# Stepwise edits to an antibody Fv against a Pseudomonas CdiI domain protein

The target, a CdiI immunity protein domain-containing protein from Pseudomonas: MNTEFPELHDFFGAYFHQDWSAEHESAEQVLEAFLAESDVEILKAVQQELSILLGKKKNELELKEYLLKELSCYYSYWNTWEAGEVWLRHIASRLNFTIDSLC

The starting Fv: VH: EVQLVQSGAEVKKPGSSVKVSCKASGGSFRNSTFSWVRQAPGQGLEWMGAIDPIFDETNYAQKFQGRVTITADESTSTAYMELSSLRSEDTAVYYCARGYDFPWGIIYWGQGTLVTVSS VL: NFMLTQPHSVSESPGKTVTISCTRSSGNTRIQLVQWYQQRPGSAPTTVIYEADYRPSGVPDRFSGSIDSSSNSASLTISGLKTEDEADYYCQSADFSTDRGIFGGGTKLTVL

This is the structural model for those sequences.
């Protein structure tokens, strides 16, 4: 369990686990499943931690290693996204939109 | 219920500056991005820049770098765009626009503000 | 630096289906996360597709978005075409290396 970002760790570990592609056709389906299944309180907790993580301004090498080793994220985002920061800001956008839609 | 209401039309002289306001209501101001897009008469949409209050980041189109300043005031829920050193070709409708973070996608549009720069 | 290229105009009859393309001109990066905006004459734009294929509230499901990686293009498809769909349509994405927004040149849709 990551003690700095426990909610991000739970999110990535549960949804982007080692076998995620056997359960979903795409990473976007995984993200949409998380957004649809989660209580707004969980969405807000992930949103807050993601904002803090992005604010640390990790470089790409640091972020790639951190996502896998500290957050248990097994999605190879670099095959689709130019950088981890780009992918994470996409997630933040979807979170912000979903949370605002529930209010 | 999300609304963006912009300040009224302005007539400006060449060499001056204009500052357009965009009052936002509904949703979370801090969790939104605000873009400015302009449209000259008979022309297409042109991205000017955007601000992301969460990350304290602004990004400007290269064409406007050095002339445009985009700001946001969370206490009044208002975004601003200031364009300096105005020329006649800056005559356009200026739209504020609201979305969520990257890639500066827009969900809500303001009504537009006509800025006329008289020769 | 890349461009988003759209056809200048397209036309189609009511009830039919039209597809408007948006092609990224740049080398190694692929098109993704494309927005589509509709602008009727004299009006502010409205968003019909957000982040490739999501429709904001109030947008009919006859509007759909897609990405074709092989041609490095995005498409807006409007089925069951109505006269009220006659408008200018703009695609938009971003240059992810500079975080700058990029608009296509726009496509005038005529419904005949």
């Amino acid at each position: 369990m990551n003690t700095e970002f426990p909610e991000l760790h739970d999110f990535f570990g549960a949804y982007f686990h080692q076998d995620w592609s056997a359960e979903h056709e795409s990473a976007e389906q995984v993200l949409e499943a998380f957004l649809a299944e989660s209580d707004v309180e969980i969405l807000k907790a992930v949103q807050q931690e993601l904002s803090i993580l992005l604010g640390k301004k990790k470089n790409e090498l640091e972020l790639k290693e951190y996502l896998l080793k500290e957050l248990s994220c097994y999605y190879s985002y670099w095959n689709t996204w130019e950088a981890g920061e780009v992918w994470l800001r996409h997630i933040a956008s979807r979170l912000n939109f979903t949370i605002d839609s529930l209010c | 219920e999300v609304q963006l209401v912009q300040s009224g039309a302005e007539v400006k002289k060449p060499g001056s500056s204009v500052k357009v306001s965009c009052k936002a209501s509904g949703g979370s101001f801090r969790n939104s991005t605000f873009s400015w897009v302009r449209q000259a008469p008979g022309q297409g949409l042109e991205w000017m820049g955007a601000i992301d209050p969460i990350f304290d980041e602004t990004n400007y189109a290269q064409k406007f770098q050095g002339r445009v300043t985009i700001t946001a005031d969370e206490s009044t829920s208002t975004a601003y765009m200031e364009l300096s050193s105005l020329r006649s070709e800056d005559t356009a409708v200026y739209y504020c626009a609201r979305g969520y973070d990257f890639p500066w996608g827009i969900i809500y549009w303001g009504q537009g503000t006509l800025v006329t720069v008289s020769s | 630096n890349f461009m988003l290229t759209q056809p200048h105009s397209v036309s189609e009859s009511p009830g039919k289906t039209v597809t408007i393309s948006c092609t990224r001109s740049s080398g190694n990066t692929r098109i993704q996360l494309v927005q589509w905006y509709q602008q009727r004459p004299g009006s502010a734009p409205t968003t019909v597709i957000y982040e490739a294929d999501y429709r904001p509230s109030g947008v009919p499901d006859r509007f759909s978005g897609s990405i074709d990686s092989s041609s490095n293009s995005a498409s807006l498809t409007i089925s069951g075409l109505k006269t009220e769909d006659e408008a200018d349509y703009y695609c938009q994405s971003a240059d992810f290396s500079t975080d700058r927004g990029i608009f296509g040149g726009g496509t005038k849709l005529t419904v005949l």

Binder residues are marked HC (heavy chain) or LC (light chain) and numbered sequentially along each chain, not by an antibody scheme. Every structure and outcome here is computed, and none is measured.

The site is mostly helical, centred on the target stretch from Thr80 to Asp100. In the starting model, CDR-H3 lies along target Val86, Arg89, Ser93, Asn96, Phe97 and Asp100. CDR-H2 reaches target Leu54 and Lys57, while the light chain meets target His90, Ser93 and the loop at Trp81 and Glu82. Each step edits the running best, initially the starting Fv.

## Step 1: HC Ile54Thr

Variant HC Ile54Thr is predicted to be affinity-preserving. In this CDR-H2 position, isoleucine and the smaller, polar threonine both only graze target Ser51, so little seems to be at stake. New hydrogen bonds elsewhere, from HC Asn31 to target Gln47 and LC Tyr50 to target Arg94, bring no clear benefit. The edit is not kept.

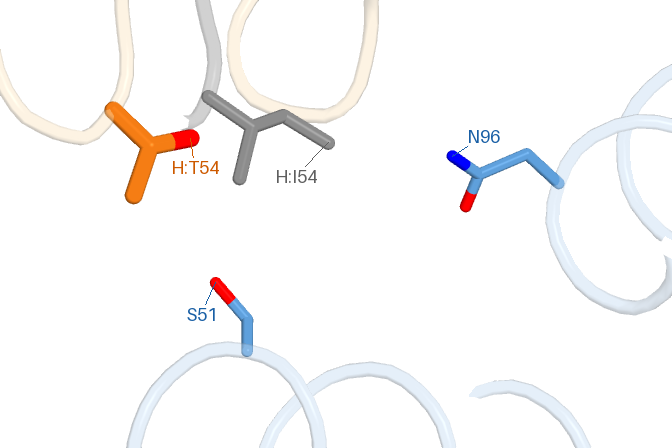
HC Ile54Thr beside target Ser51 and Asn96, with the old side chain gray, the new one orange and target residues blue. In every panel, a dashed line is a polar contact in that particular model; only those that persist from model to model count as bonds in the text.

## Step 2: HC Ser32Tyr

Think of HC Ser32Tyr as a downgrade to predicted binding. The CDR-H1 serine has no lasting target contact, and the tyrosine variant cannot be placed reliably. A bulky ring may crowd the neighbouring loops, though no contact shows this. Serine stays.

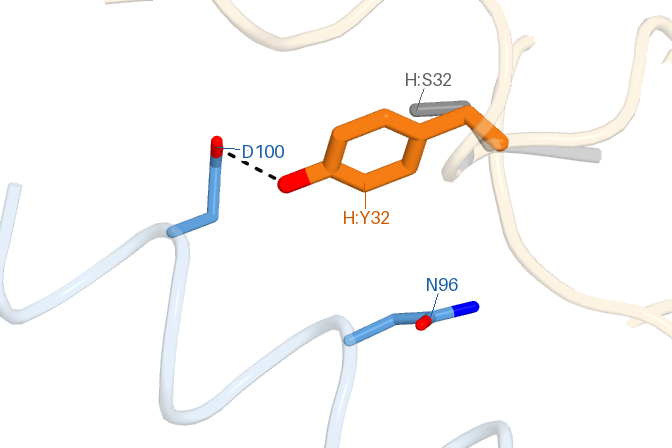
HC Ser32Tyr with target Asn96 and Asp100.

## Step 3: HC Asp52Ile

The HC Asp52Ile variant gains predicted affinity and becomes the running best. Either residue at this CDR-H2 position only brushes target Arg89, but HC Phe55 now packs against that arginine, and LC Tyr54 hydrogen-bonds to target Glu32. Removing an acid near an arginine might be expected to hurt, so the benefit is probably indirect, perhaps from a better-seated loop.

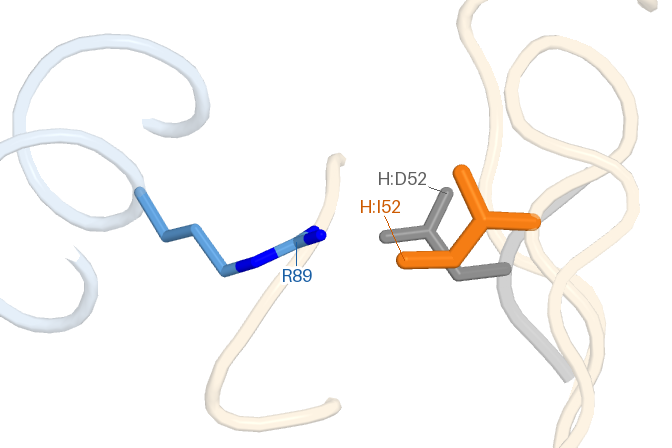
HC Asp52Ile beside target Arg89.

## Step 4: HC Asn31Ser/HC Phe55Ser

Given HC Asn31Ser/HC Phe55Ser, predicted binding drops sharply. In CDR-H1, HC Asn31 only skims target Gln47 and Asn96, whereas HC Phe55 in CDR-H2 rests against target Ser51, Leu54, Gly55 and Arg89. The variant has no dependable pose. Serine cannot cover the surface a ring does, which is the likelier cause, but the edits are not separated. Both are dropped.

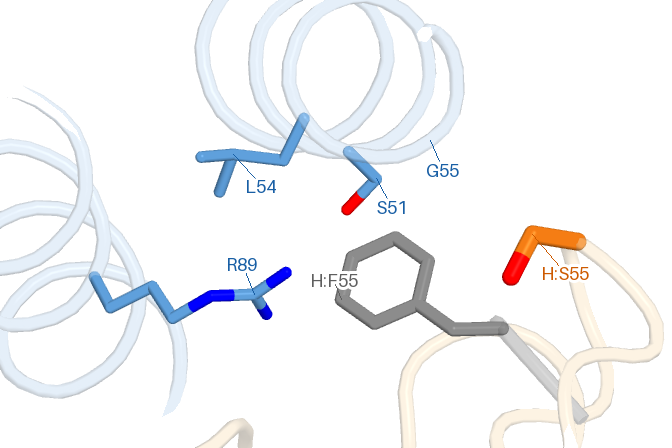
HC Phe55Ser with target Ser51, Leu54, Gly55 and Arg89.

## Step 5: HC Asn31Leu/HC Tyr100Met

HC Asn31Leu/HC Tyr100Met is predicted to make a far poorer binder than the running best. HC Tyr100 in CDR-H3 lies against target Asn96, Phe97 and Asp100 and hydrogen-bonds to that aspartate. Methionine has neither ring nor hydroxyl, and no convincing complex emerges. Replacing the lightly engaged HC Asn31 may also contribute. Neither edit is kept.

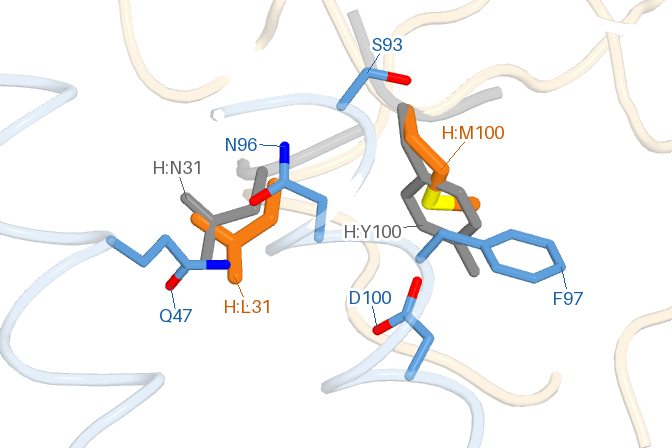
HC Asn31Leu/HC Tyr100Met with target Gln47, Ser93, Asn96, Phe97 and Asp100.

## Step 6: HC Glu57Gln

Variant HC Glu57Gln is modelled as affinity-preserving. The CDR-H2 glutamate forms salt bridges with target Lys57 and Arg89, while neutral glutamine only hydrogen-bonds to the lysine. HC Phe55 and HC Asp101 lose some packing, but LC Asp99 pairs with target Arg89, which may compensate. Glutamate stays.

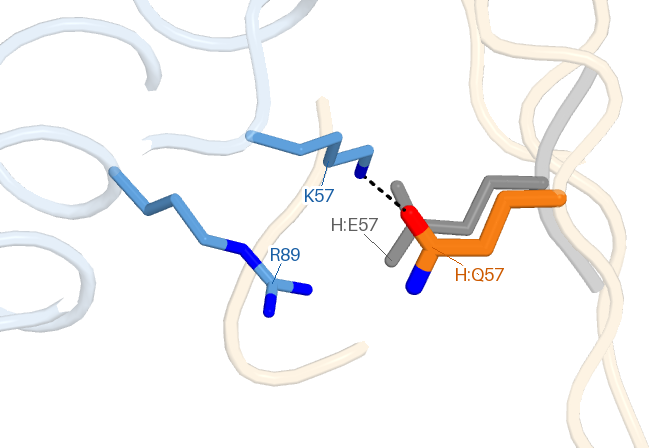
HC Glu57Gln with target Lys57 and Arg89.

## Step 7: HC Ser28Asp/LC Tyr54Glu

Think of HC Ser28Asp/LC Tyr54Glu as a large downgrade to predicted binding. HC Ser28 in CDR-H1 grazes target Asp100, and LC Tyr54 in CDR-L2 hydrogen-bonds to target Glu32 and leans on Arg94. Each edit puts an acid near a target acid, so repulsion is plausible, although there is no trustworthy pose to confirm it. The pair is set aside.

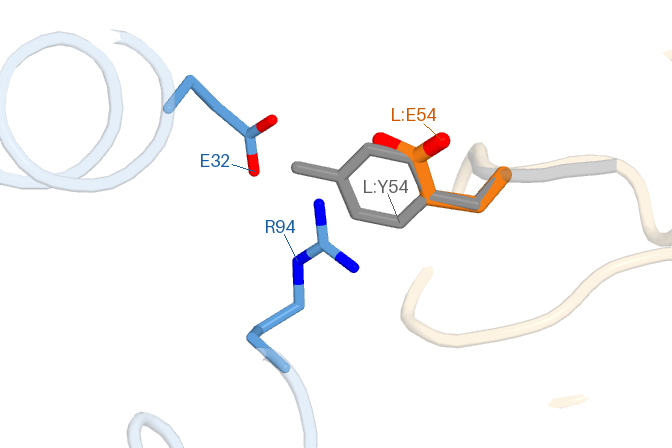
LC Tyr54Glu laid onto the earlier design's pose, with target Glu32 and Arg94.

## Step 8: HC Tyr100Arg/LC Leu33Thr

The HC Tyr100Arg/LC Leu33Thr variant loses much of its predicted affinity. Arginine could in principle pair with target Asp100, but it gives up the aromatic ring against Phe97. Threonine shortens a CDR-L1 side chain that rests on target Trp81 and His90. With the variant's placement uncertain, either loss could be responsible. Neither edit goes forward.

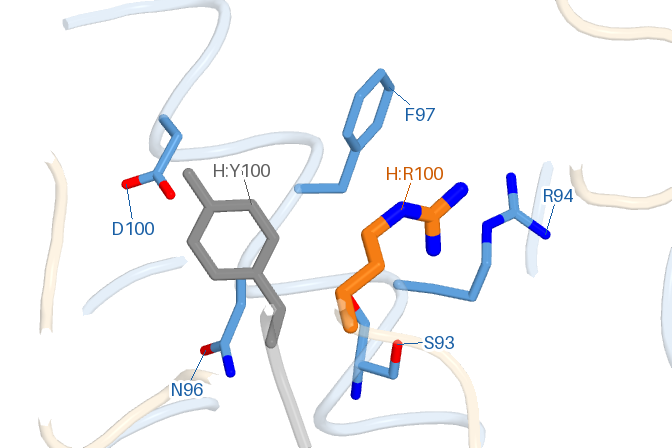
HC Tyr100Arg with target Ser93, Arg94, Asn96, Phe97 and Asp100.

## Step 9: HC Tyr100Leu/HC Ile107Val

Given HC Tyr100Leu/HC Ile107Val, modelled binding falls steeply. Both original CDR-H3 residues press on target Phe97, and the variant finds no reliable fit. The replacements are hydrophobic but smaller, and leucine cannot hydrogen-bond to target Asp100, suggesting that greasiness alone is not enough. The originals stay.

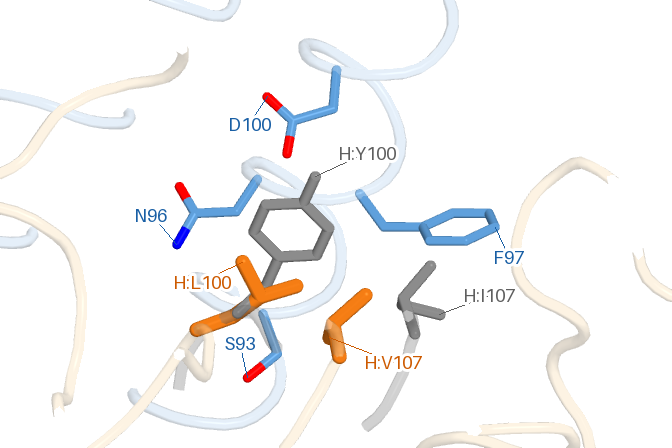
HC Tyr100Leu/HC Ile107Val with target Ser93, Asn96, Phe97 and Asp100.

## Step 10: HC Phe102Tyr/LC Tyr50Leu

HC Phe102Tyr/LC Tyr50Leu is expected to give a poorer binder than the running best. The new CDR-H3 tyrosine still meets target Arg89 and adds Val86, while the framework leucine trades a hydrogen bond to target Ser93 for contact with Phe97. Light-chain packing grows, but HC Phe55 and HC Glu57 release target Arg89, and HC Tyr100 leaves target Asn96. These losses may outweigh the gains, and the pair is dropped.

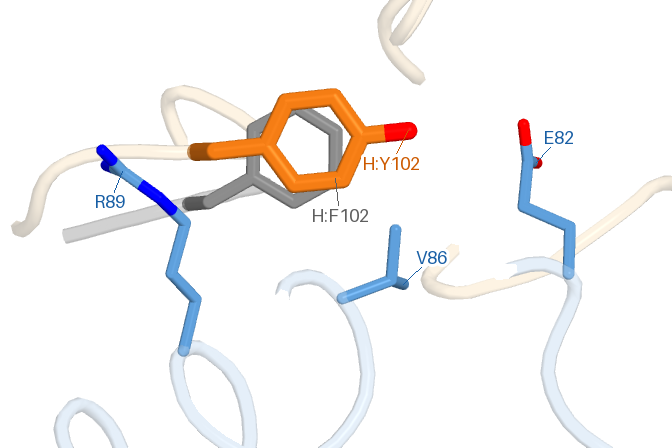
HC Phe102Tyr with target Glu82, Val86 and Arg89.

## Step 11: LC Thr29Lys

Variant LC Thr29Lys is computed to be affinity-preserving. In CDR-L1, lysine keeps threonine's packing against target Glu82 and adds a salt bridge. Such pairs often yield little at a surface, where water competes for both charges, and that may apply here. Threonine stays.

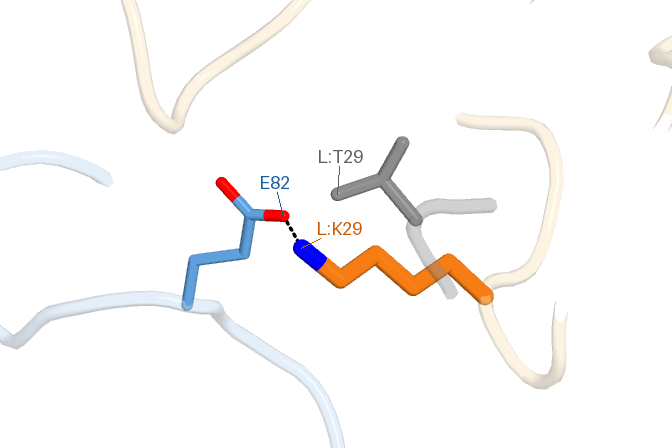
LC Thr29Lys beside target Glu82.

## Step 12: HC Tyr100Ala

Think of HC Tyr100Ala as a severe downgrade to modelled binding. A methyl group cannot replace the ring's contact with target Asn96, Phe97 and Asp100, or its hydrogen bond, and no credible pose remains. This lone edit shows that the tyrosine matters in its own right, though it does not separate ring from hydroxyl. Tyrosine stays.

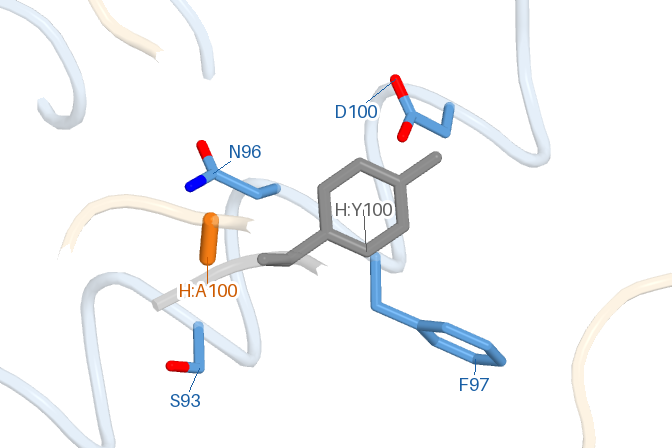
HC Tyr100Ala with target Ser93, Asn96, Phe97 and Asp100.

## Step 13: HC Phe55Tyr

The HC Phe55Tyr variant gains a great deal of predicted affinity and becomes the running best. The ring still covers target Ser51, Leu54 and Arg89, though no longer Gly55, and the residue's backbone now hydrogen-bonds to target Lys57. HC Ile54 settles against target Ser51, while HC Asp101 gains contact with target Ala92 and a backbone hydrogen bond to Arg89. The hydroxyl has no evident partner, so the gain probably reflects closer seating of CDR-H2 and CDR-H3.

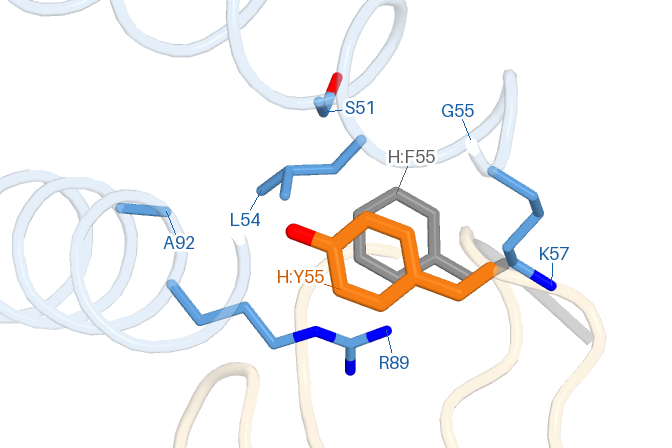
HC Phe55Tyr with target Ser51, Leu54, Gly55, Lys57, Arg89 and Ala92.

## Step 14: LC Leu33Val

Given LC Leu33Val, predicted binding drops. Leucine sits against target Trp81, whereas valine only just reaches it and Val86. LC Tyr54 also loses its hydrogen bond to target Glu32. The position appears to need reach as well as hydrophobicity, consistent with the threonine in step 8. Leucine stays.

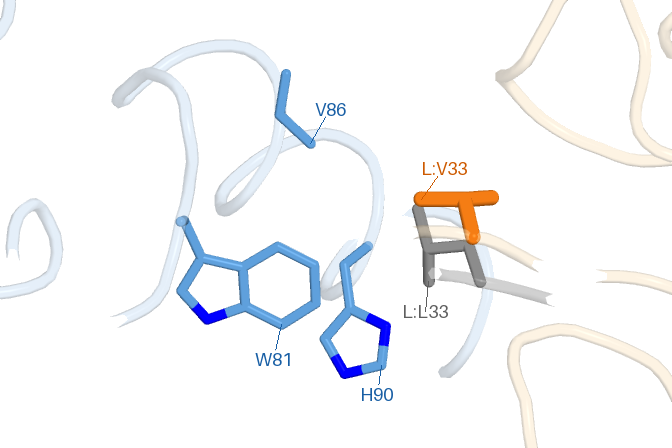
LC Leu33Val with target Trp81, Val86 and His90.

## Step 15: HC Gly105Leu/LC Phe96Tyr

HC Gly105Leu/LC Phe96Tyr is predicted to make a better binder than the running best, and both edits are carried forward. In CDR-H3, leucine brushes target Ser93, where glycine has no stable contact. In CDR-L3, tyrosine keeps the contact with target Glu82 but loses Val86. Elsewhere, the LC Arg30 backbone hydrogen-bonds to target Glu82, and LC Glu51 and LC Tyr54 close onto target His90. A snugger light chain may explain the gain, but neither edit can be credited alone.

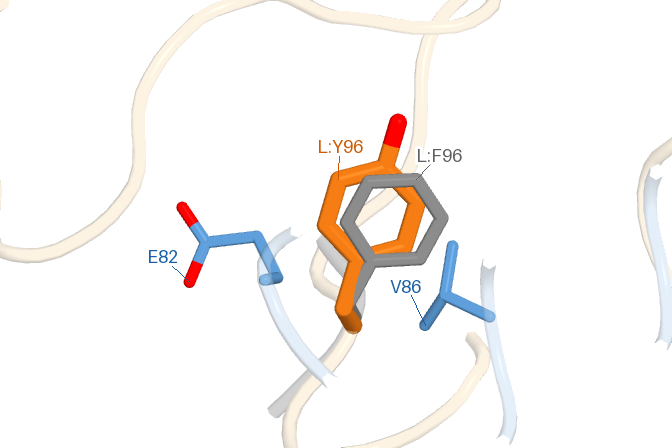
LC Phe96Tyr with target Glu82 and Val86.

## Step 16: HC Tyr100Ile/LC Tyr54Arg

Variant HC Tyr100Ile/LC Tyr54Arg is predicted to be strongly affinity-lowering. Isoleucine touches only target Asn96, giving up Ser93, Phe97 and Asp100. Arginine turns hydrogen bonds to target Glu28 and Glu32 into salt bridges, but loses His90 and puts positive charge beside Arg94. HC Asp101, LC Arg30 and LC Leu33 also shed contacts. Judging from step 12, losing HC Tyr100 could be enough, so the arginine's own effect is unknown. The pair is not kept.

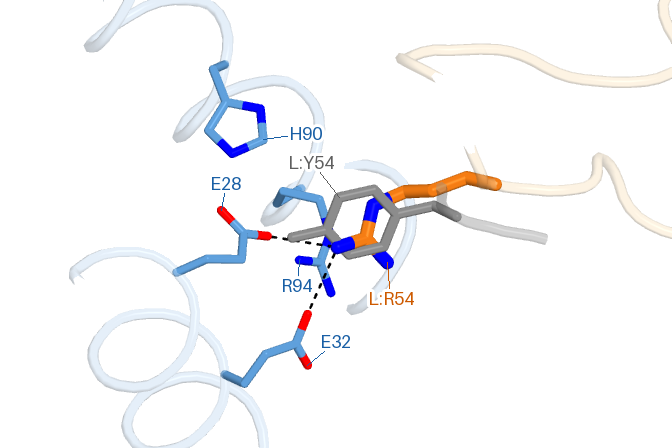
LC Tyr54Arg with target Glu28, Glu32, His90 and Arg94.

## The resulting design

The overall best carries HC Asp52Ile/HC Phe55Tyr/HC Gly105Leu/LC Phe96Tyr and is predicted to bind far better than the start, with a confidently modelled interface.

Its sequence: VH: EVQLVQSGAEVKKPGSSVKVSCKASGGSFRNSTFSWVRQAPGQGLEWMGAIIPIYDETNYAQKFQGRVTITADESTSTAYMELSSLRSEDTAVYYCARGYDFPWLIIYWGQGTLVTVSS VL: NFMLTQPHSVSESPGKTVTISCTRSSGNTRIQLVQWYQQRPGSAPTTVIYEADYRPSGVPDRFSGSIDSSSNSASLTISGLKTEDEADYYCQSADYSTDRGIFGGGTKLTVL

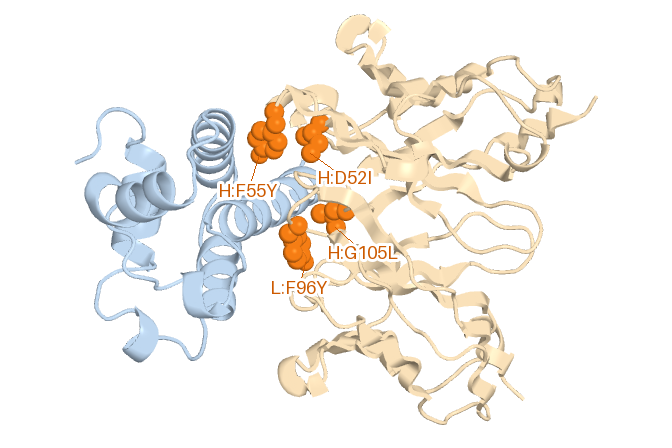
The whole final complex, target pale blue and binder pale orange, with side chains that differ from the start as orange spheres.

## What this target wants from a binder

The predictions favor tyrosine at HC 100, against target Phe97 and hydrogen-bonded to Asp100, and at HC 55, spanning target Ser51, Leu54 and Arg89. They prefer isoleucine to aspartate at HC 52, and leucine's reach at LC 33 beside target Trp81. HC Leu105 and LC Tyr96 are favored as a pair.

The modelled interface also rests on HC Asp101 and HC Phe102 around target Arg89, HC Ile107 and LC Tyr50 at target Phe97, and LC Glu51 and LC Tyr54 at target His90, though none is tested alone. HC 54, HC 57 and LC 29 tolerate the replacements tried.

The predictions argue against replacing HC Tyr100, shortening LC Leu33 or putting a bulky ring at HC 32, and more tentatively against shrinking HC 55 or placing acids near target Glu32 and Asp100. Overall, they favor well-fitted aromatic and hydrophobic side chains over extra salt bridges.